# Side-chain swaps in a minibinder against a DUF4399 protein

The target was a DUF4399 domain-containing protein from Verrucomicrobiota.

Target sequence: MKRTLLAATALLCSVALAPAQDDKPEPPDPLNTPSPKGARAYIIGLRDGRTVKSPVTIRFGLKKMGVCPAGLFLPDTGHHHLLINMDASELDPKAPIPTIENKCLHYGKGQTEVTLDLPKGTHTLQLAFANFAHMLHKPAVISKKITITVE

Starting binder: DSQDLLSEFYLLAKSGNFDIEEFEKIFDKFEEEYKEYFSEKQLEKLKKKFLREIKEKKKEYEENGKSPGELADVALKYFVEFIQEYREVAKENN

Structure prediction before any mutation:
Amino acid sequence: MKRTLLAATALLCSVALAPAQDDKPEPPDPLNTPSPKGARAYIIGLRDGRTVKSPVTIRFGLKKMGVCPAGLFLPDTGHHHLLINMDASELDPKAPIPTIENKCLHYGKGQTEVTLDLPKGTHTLQLAFANFAHMLHKPAVISKKITITVE
Amino acid sequence: DSQDLLSEFYLLAKSGNFDIEEFEKIFDKFEEEYKEYFSEKQLEKLKKKFLREIKEKKKEYEENGKSPGELADVALKYFVEFIQEYREVAKENN
């Protein structure tokens, strides 16, 4: 089935007047979840510039928030995504964090580490912490990006 | 709270109790937060679109033997897109 979204919304009533209340707050955004001041993700025990052998174990550190499986809302919780050879600035903060084979990995069961077979060469690693709906928190909870060399 | 309703929606889908009437009740509660931004006709149209898409996806997944967890993940994705559509339209109405 094609995912082509046809804009059939043109069938709206011809008298579609906007609400007359310009002073109202913006509409609710249940996907916009706050992060506590000082919340951060970090990669445990693997320093920027390290040379390692494959497989590589990457452990996910977190401050001031709790790990929770995707889909369940609890305040100040989320789950990890791992960016490989990708920068968190490439993420669209208005969209769910994508799952991209070998580049953007999703740990929606609340995993706190992974062991990966990485090809020889240099790789960047960065964590992005997502809410119940796979969205970045506001402010974003991300790690520093590190570079490792696999030999 | 609308975030609690989203969790309820996800848990309902994941349980395998994918009853369209129960989803509709959850959507009605969720839409109460948007009544001031839309006409009743706009809300009805958006709700019908979403329920149609979920019903079609449920049928597809059942026919292909997909698990309740797989359906719940897809339903959550559609619900996220649905919320974003509501917000975009509501901003344009303001």

All structures and binding outcomes were computed, and none was measured experimentally.

## 1. L6I and S7T

Both swaps lay in binder helix 1, where L6 rested against target P30 and F132, and S7 hydrogen-bonded to the backbone of target F73. According to the model, the pair likely enhanced binding greatly, and the variant became the parent, the design on which further swaps were made.

The pose shifted, but both positions kept their contacts, and binder T7 and Y10 gained packing against target L72. Threonine's extra methyl group plausibly suited that leucine, although neither swap was tested alone.

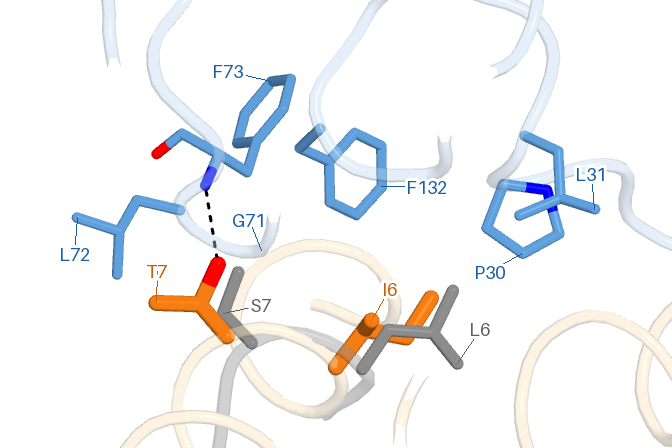
L6I and S7T near target P30, L72, F73 and F132, with old side chains gray, new ones orange and target residues blue. In every panel, a dashed line is a polar contact in that particular model; the text follows the consensus of the predictions, so the two can differ.

## 2. Q84N and E92Y

In binder helix 4, Q84 touched target L31 and hydrogen-bonded to the backbone of target K94, while E92 had no lasting contact. Introducing Q84N and E92Y brought a steep decline in predicted binding, so the parent stayed.

The model could not place this variant reliably. Asparagine is one carbon shorter than glutamine and may have fallen short of the target backbone.

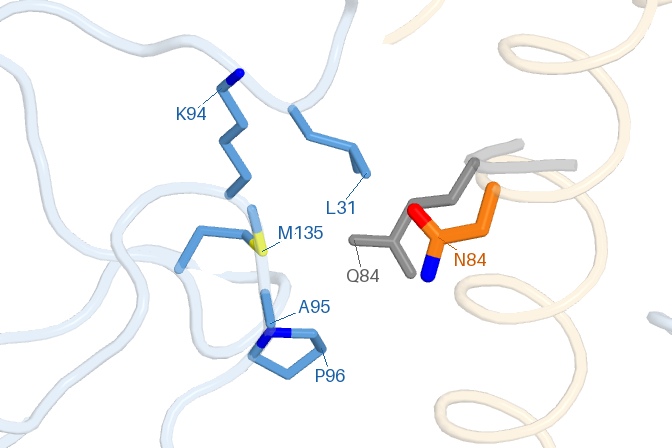
Q84N, overlaid on the parent's pose, near target L31 and K94.

## 3. Y37W and K77M

Y37, in binder helix 2, lay against target E26 and P27 and hydrogen-bonded to the target backbone at P25 and E26. K77, in helix 4, had no stable partner. The variant's modelled engagement with the target likely intensified, and it became the parent.

In a shifted pose, W37 gave up those hydrogen bonds but covered target E26, P27 and P28, while M77 reached target P96 and H134. Binder N94 lost its packing on target K24. Indole and methionine both suit proline rings, so either swap could have supplied the gain.

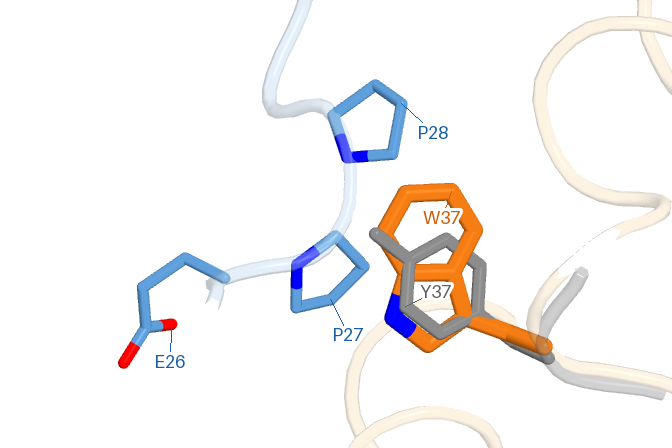
Y37W beside target E26, P27 and P28, with the old binder overlaid on the new pose.

## 4. Q3M and F30M

Binder Q3, in helix 1, touched target P30, F73 and F132 and hydrogen-bonded to the P30 backbone. Binder F30, in helix 2, only grazed that proline. After these swaps, the binder was predicted to hold on more loosely than the parent, which was kept.

M3 retained the packing without the hydrogen bond, and M30 made no steady contact. Binder S2 and I6 lost their packing, although L76 reached target F132. Glutamine's amide may have helped seat the start of helix 1.

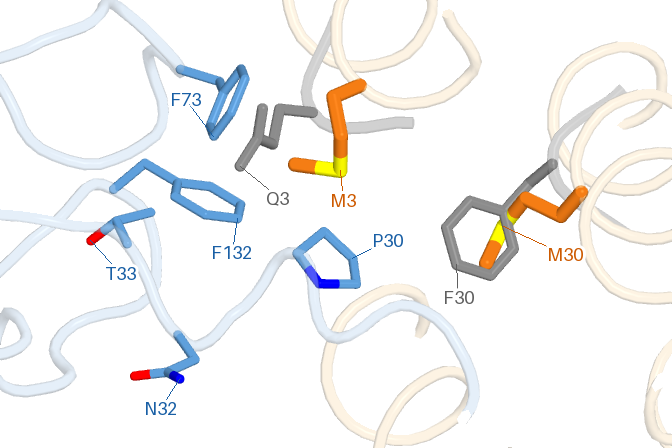
Q3M and F30M near target P30, F73 and F132.

## 5. D4N and F23I

Binder D4, in helix 1, brushed target F73, and F23, in helix 2, had no regular target contact. This variant was a stronger predicted binder than the parent and replaced it.

N4 still only brushed F73, I23 found no target partner, and binder Y10 lost a contact with target A70. The contacts did not explain the gain.

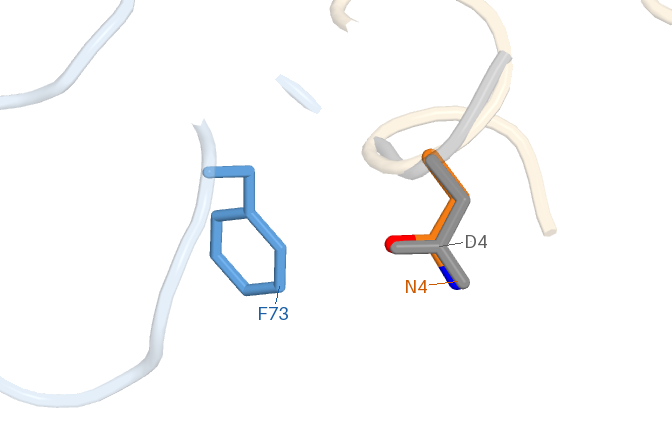
D4N beside target F73.

## 6. Y86W and R87L

In binder helix 4, Y86 had no persistent target contact. R87 formed salt bridges with target E26 and D29, hydrogen-bonded to the backbone of P27 and P28, and lay along P27 to D29. By the model's account, the swaps likely had no appreciable effect on binding, and the parent remained.

L87 kept only packing against target P27 and D29, and W86 stayed off the interface. Binder W37 gained a hydrogen bond to the backbone of target P25. Either arginine's polar bonds were worth little, as is common for exposed salt bridges, or other changes offset their loss.

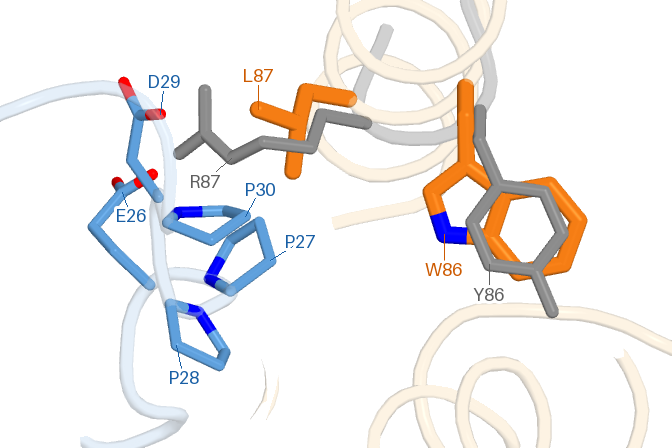
R87L and Y86W with the target stretch from E26 to P30.

## 7. Y34F and I83F

Binder Y34, in helix 2, rested on target P27 and P28 and hydrogen-bonded to the P28 backbone. I83, in helix 4, touched target P30 and L31. Making both swaps gave a large drop in computed binding, and they were discarded.

F34, lacking the hydroxyl, kept only its packing on P28, while F83 retained both partners. Binder R87 also lost part of its hold on target P27 and P28. The hydroxyl may have positioned this loop, or the bulkier F83 may have disturbed the fit.

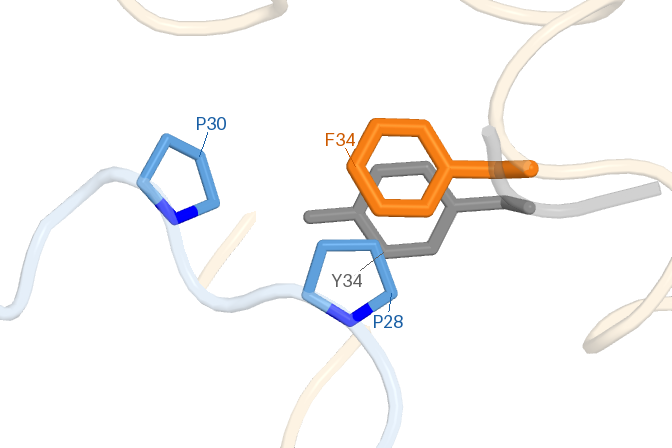
Y34F near target P28 and P30, with the old binder overlaid on the new pose.

## 8. Q3I and I83L

This step changed two binder residues that met target P30: Q3, which bonded to its backbone, and I83, which also touched target L31. The variant's predicted engagement likely faded sharply, leaving the parent in place.

No dependable pose emerged. As in step 4, position 3 lost its hydrogen-bonding side chain, a possible shared cause, though leucine's different branching at 83 could also have mattered.

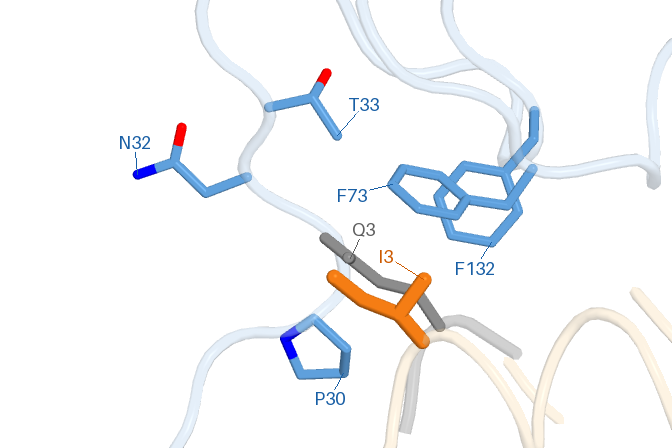
Q3I, overlaid on the parent's pose, near target P30, F73 and F132.

## 9. V80D and Q84W

In binder helix 4, V80 sat against target L31 and A133, one turn from Q84 and its bond to the backbone of target K94. After the swaps, the binder was expected to hold on far more loosely than the parent, and it was dropped.

Its placement was uncertain. Burying aspartate's charge against nonpolar side chains was probably costly, and tryptophan may have been too large for glutamine's place.

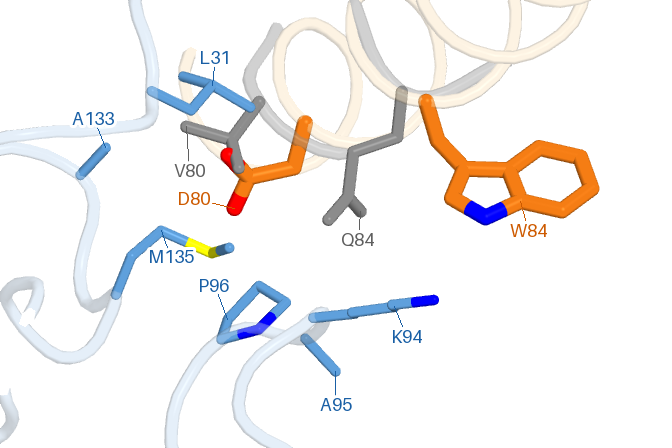
Q84W and V80D, overlaid on the parent's pose, near target L31, K94 and A133.

## 10. T7R and E33Y

In the parent, T7 touched target L72 and hydrogen-bonded to the target backbone at G71 and F73. Binder E33, in helix 2, skimmed target P28. The variant was a much weaker binder in the model, so the parent stood.

R7 made only glancing contact with threonine's three partners, and Y33 still skimmed P28. Binder M77, V80 and K91 also lost contacts. A long arginine may not have fitted where threonine sat close to the loop.

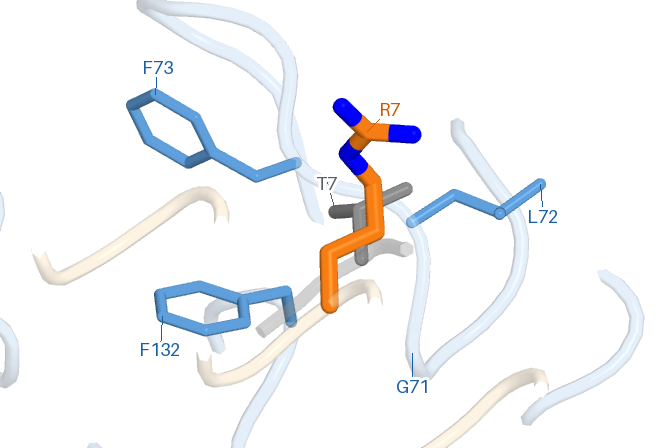
T7R beside target G71, L72 and F73.

## 11. L76I and V80N

Within binder helix 4, L76 touched target G71, and V80 touched target L31 and A133. The model indicated that the swaps likely diminished binding greatly, and neither was kept.

I76 met A133 instead of G71, while N80 kept L31 and hydrogen-bonded to the A133 backbone. Binder Y10 and E36 gained hydrogen bonds too, but M77 lost target P96 and H134, and Q84 lost L31. The added polar bonds apparently could not repay the lost nonpolar packing.

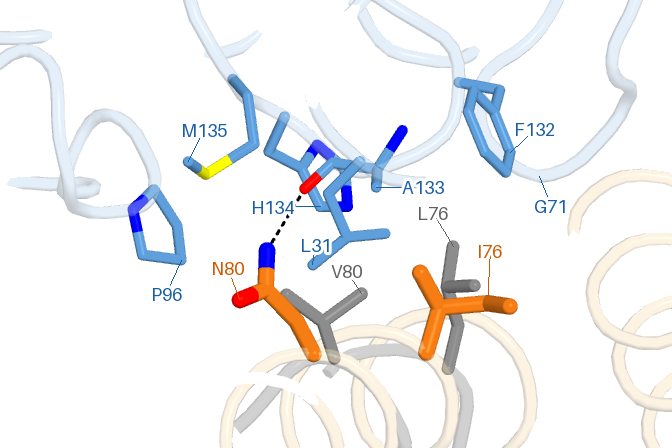
V80N and L76I among target L31, G71, P96, A133 and H134.

## 12. L76W and N94W

Binder L76 lay against target G71, while N94, at the binder's tail, only just reached target K24. Putting tryptophan at both sites produced a severe decline in predicted binding, and the parent was retained.

The model settled on no clear pose. A large ring at 76 may have crowded the target loop, but the tail swap could not be ruled out.

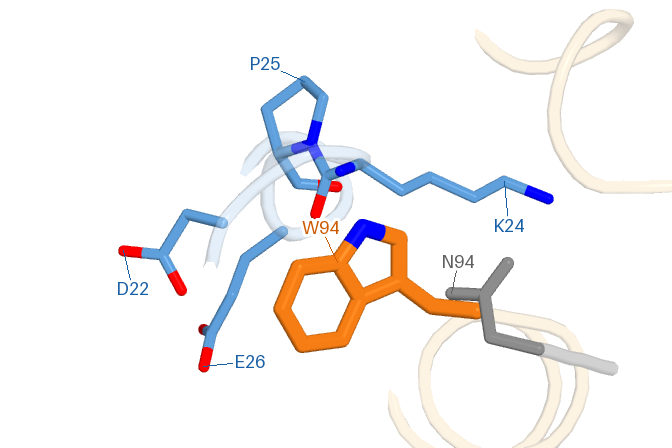
N94W, overlaid on the parent's pose, near target K24, P25 and E26.

## 13. T7Q and R87I

Binder T7 gripped the target loop from G71 to F73, and R87 spanned target E26 to D29. With both swapped, modelled engagement likely faded a great deal, and the variant was set aside.

Q7 kept L72 and the bond to F73 but lost the bond to G71. I87 touched only D29, and binder W37 gained a bond to the backbone of target P25. Since step 6 had tolerated losing arginine, the longer residue at 7 was a plausible cause, although isoleucine also lacked leucine's contact with P27.

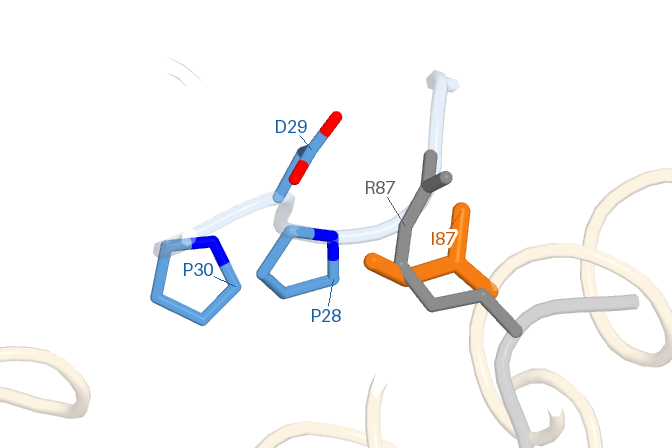
R87I near target P28, D29 and P30, with the old binder overlaid on the new pose.

## 14. F30Y and K91S

Binder F30 lightly touched target P30, and K91, late in helix 4, leaned on target P27. After these swaps, the binder's computed hold was far looser than the parent's, so neither was carried forward.

No trustworthy pose was available. Serine may have been too short to cover the proline, or tyrosine's hydroxyl may have upset packing between the binder's helices.

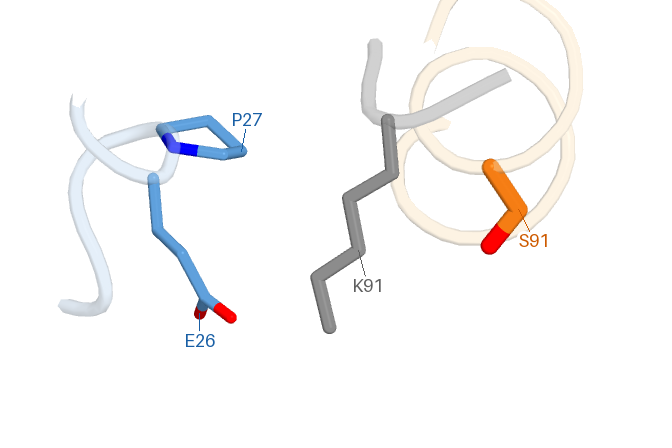
K91S, overlaid on the parent's pose, near target E26 and P27.

## 15. Y10Q and E36Q

Y10, in binder helix 1, covered target G71 and L72, whereas E36, in helix 2, had no consistent partner. This variant was predicted to be a far weaker binder than the parent and was rejected.

Its contacts could not be assigned with confidence. Flexible, polar glutamine was probably a poor substitute for a flat ring lying over glycine and leucine.

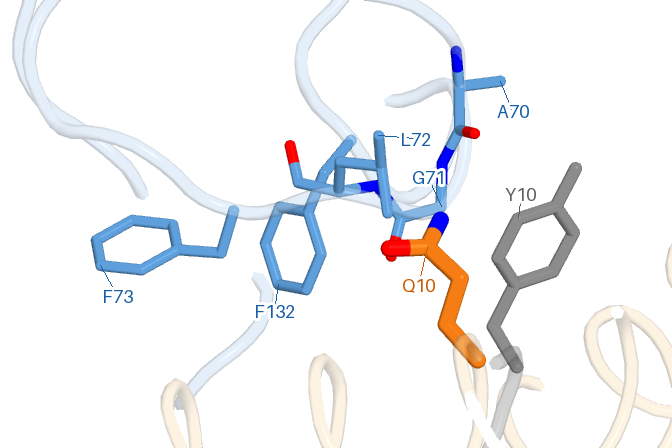
Y10Q, overlaid on the parent's pose, near target G71 and L72.

## 16. E33K and A90D

Binder E33 made slight contact with target P28, and A90, in helix 4, sat against target P27. Judging from the model, the pair likely diminished binding severely, and the parent stayed.

The binder had no well-defined position on the target. Aspartate would have put a charge against a proline ring in an already acidic stretch, though the charge reversal at 33 may have contributed.

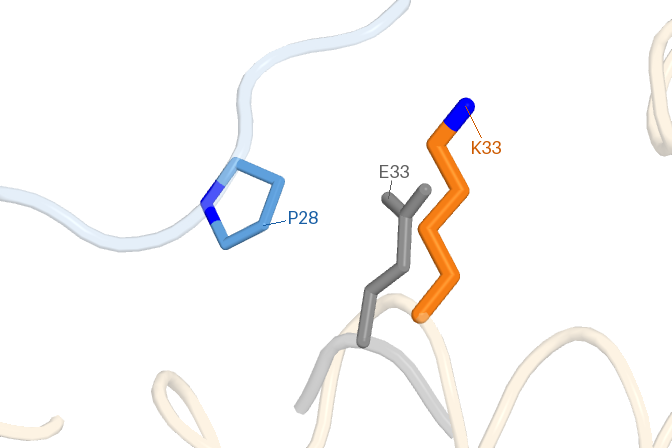
E33K, overlaid on the parent's pose, beside target P28.

## 17. Y10S and W37N

This step replaced two binder rings, Y10 over target G71 and L72, and W37 over target E26 to P28. Introducing the small polar residues gave a large decline in expected binding, and the parent was kept.

The pose shifted. S10 touched G71 and bonded to its backbone but lost L72, while N37 touched only P27. Binder T7 and K91 also lost contacts. Broad ring surfaces seemed to matter more than the new hydrogen bond.

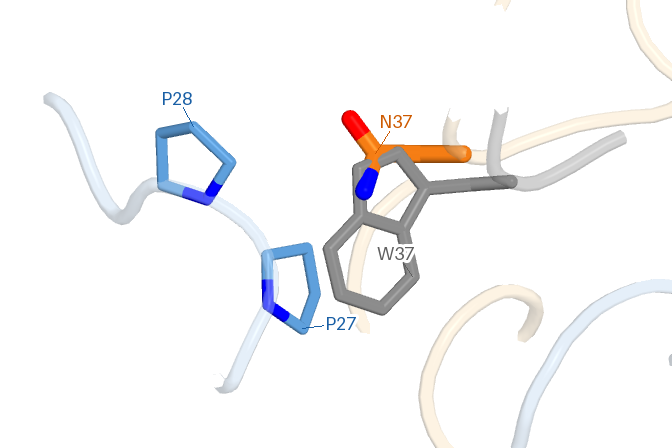
W37N near target P27 and P28, with the old binder overlaid on the new pose.

## The resulting design and what the predictions favored

The best design came from step 5 and carried D4N, L6I, S7T, F23I, Y37W and K77M. It was predicted to bind far better than the starting binder, with a confidently modelled interface.

Final binder: DSQNLITEFYLLAKSGNFDIEEIEKIFDKFEEEYKEWFSEKQLEKLKKKFLREIKEKKKEYEENGKSPGELADVALMYFVEFIQEYREVAKENN

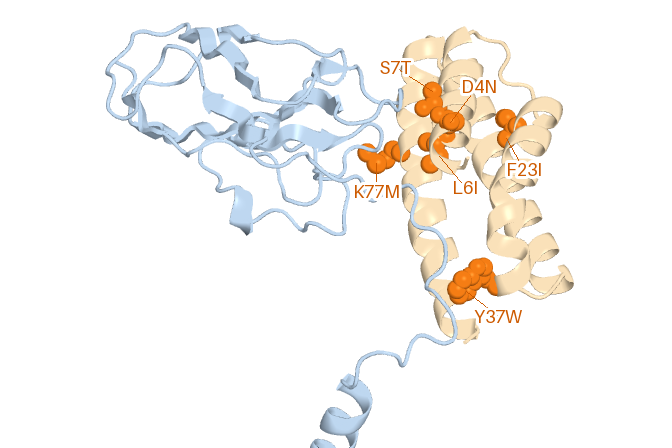
The final complex, with the target pale blue, the binder pale orange and side chains that differ from the start as orange spheres.

The target offered loops rich in proline and exposed backbone, and the predictions favored nonpolar cover combined with well-placed hydrogen bonds. Because swaps came in pairs, the preferences at single positions remained inferences.

Along target E26 to L31, the favored binder had a large ring at 37, tyrosine at 34, glutamine at 3, isoleucines at 6 and 83, a small alanine at 90 and a long side chain at 91. Against target G71 to F73, it had compact, hydrogen-bonding threonine at 7, an aromatic ring at 10 and leucine at 76. Binder M77 and V80 gave nonpolar cover to target P96, H134 and A133, while Q84 reached the backbone of target K94. The salt bridges of binder R87 appeared dispensable in at least one setting.

The predictions argued against removing the hydrogen-bonding groups at binder positions 3 and 34, lengthening 7, resizing 84, trading the rings at 10 and 37 for smaller polar residues, or placing polar or charged groups at 80 and 90.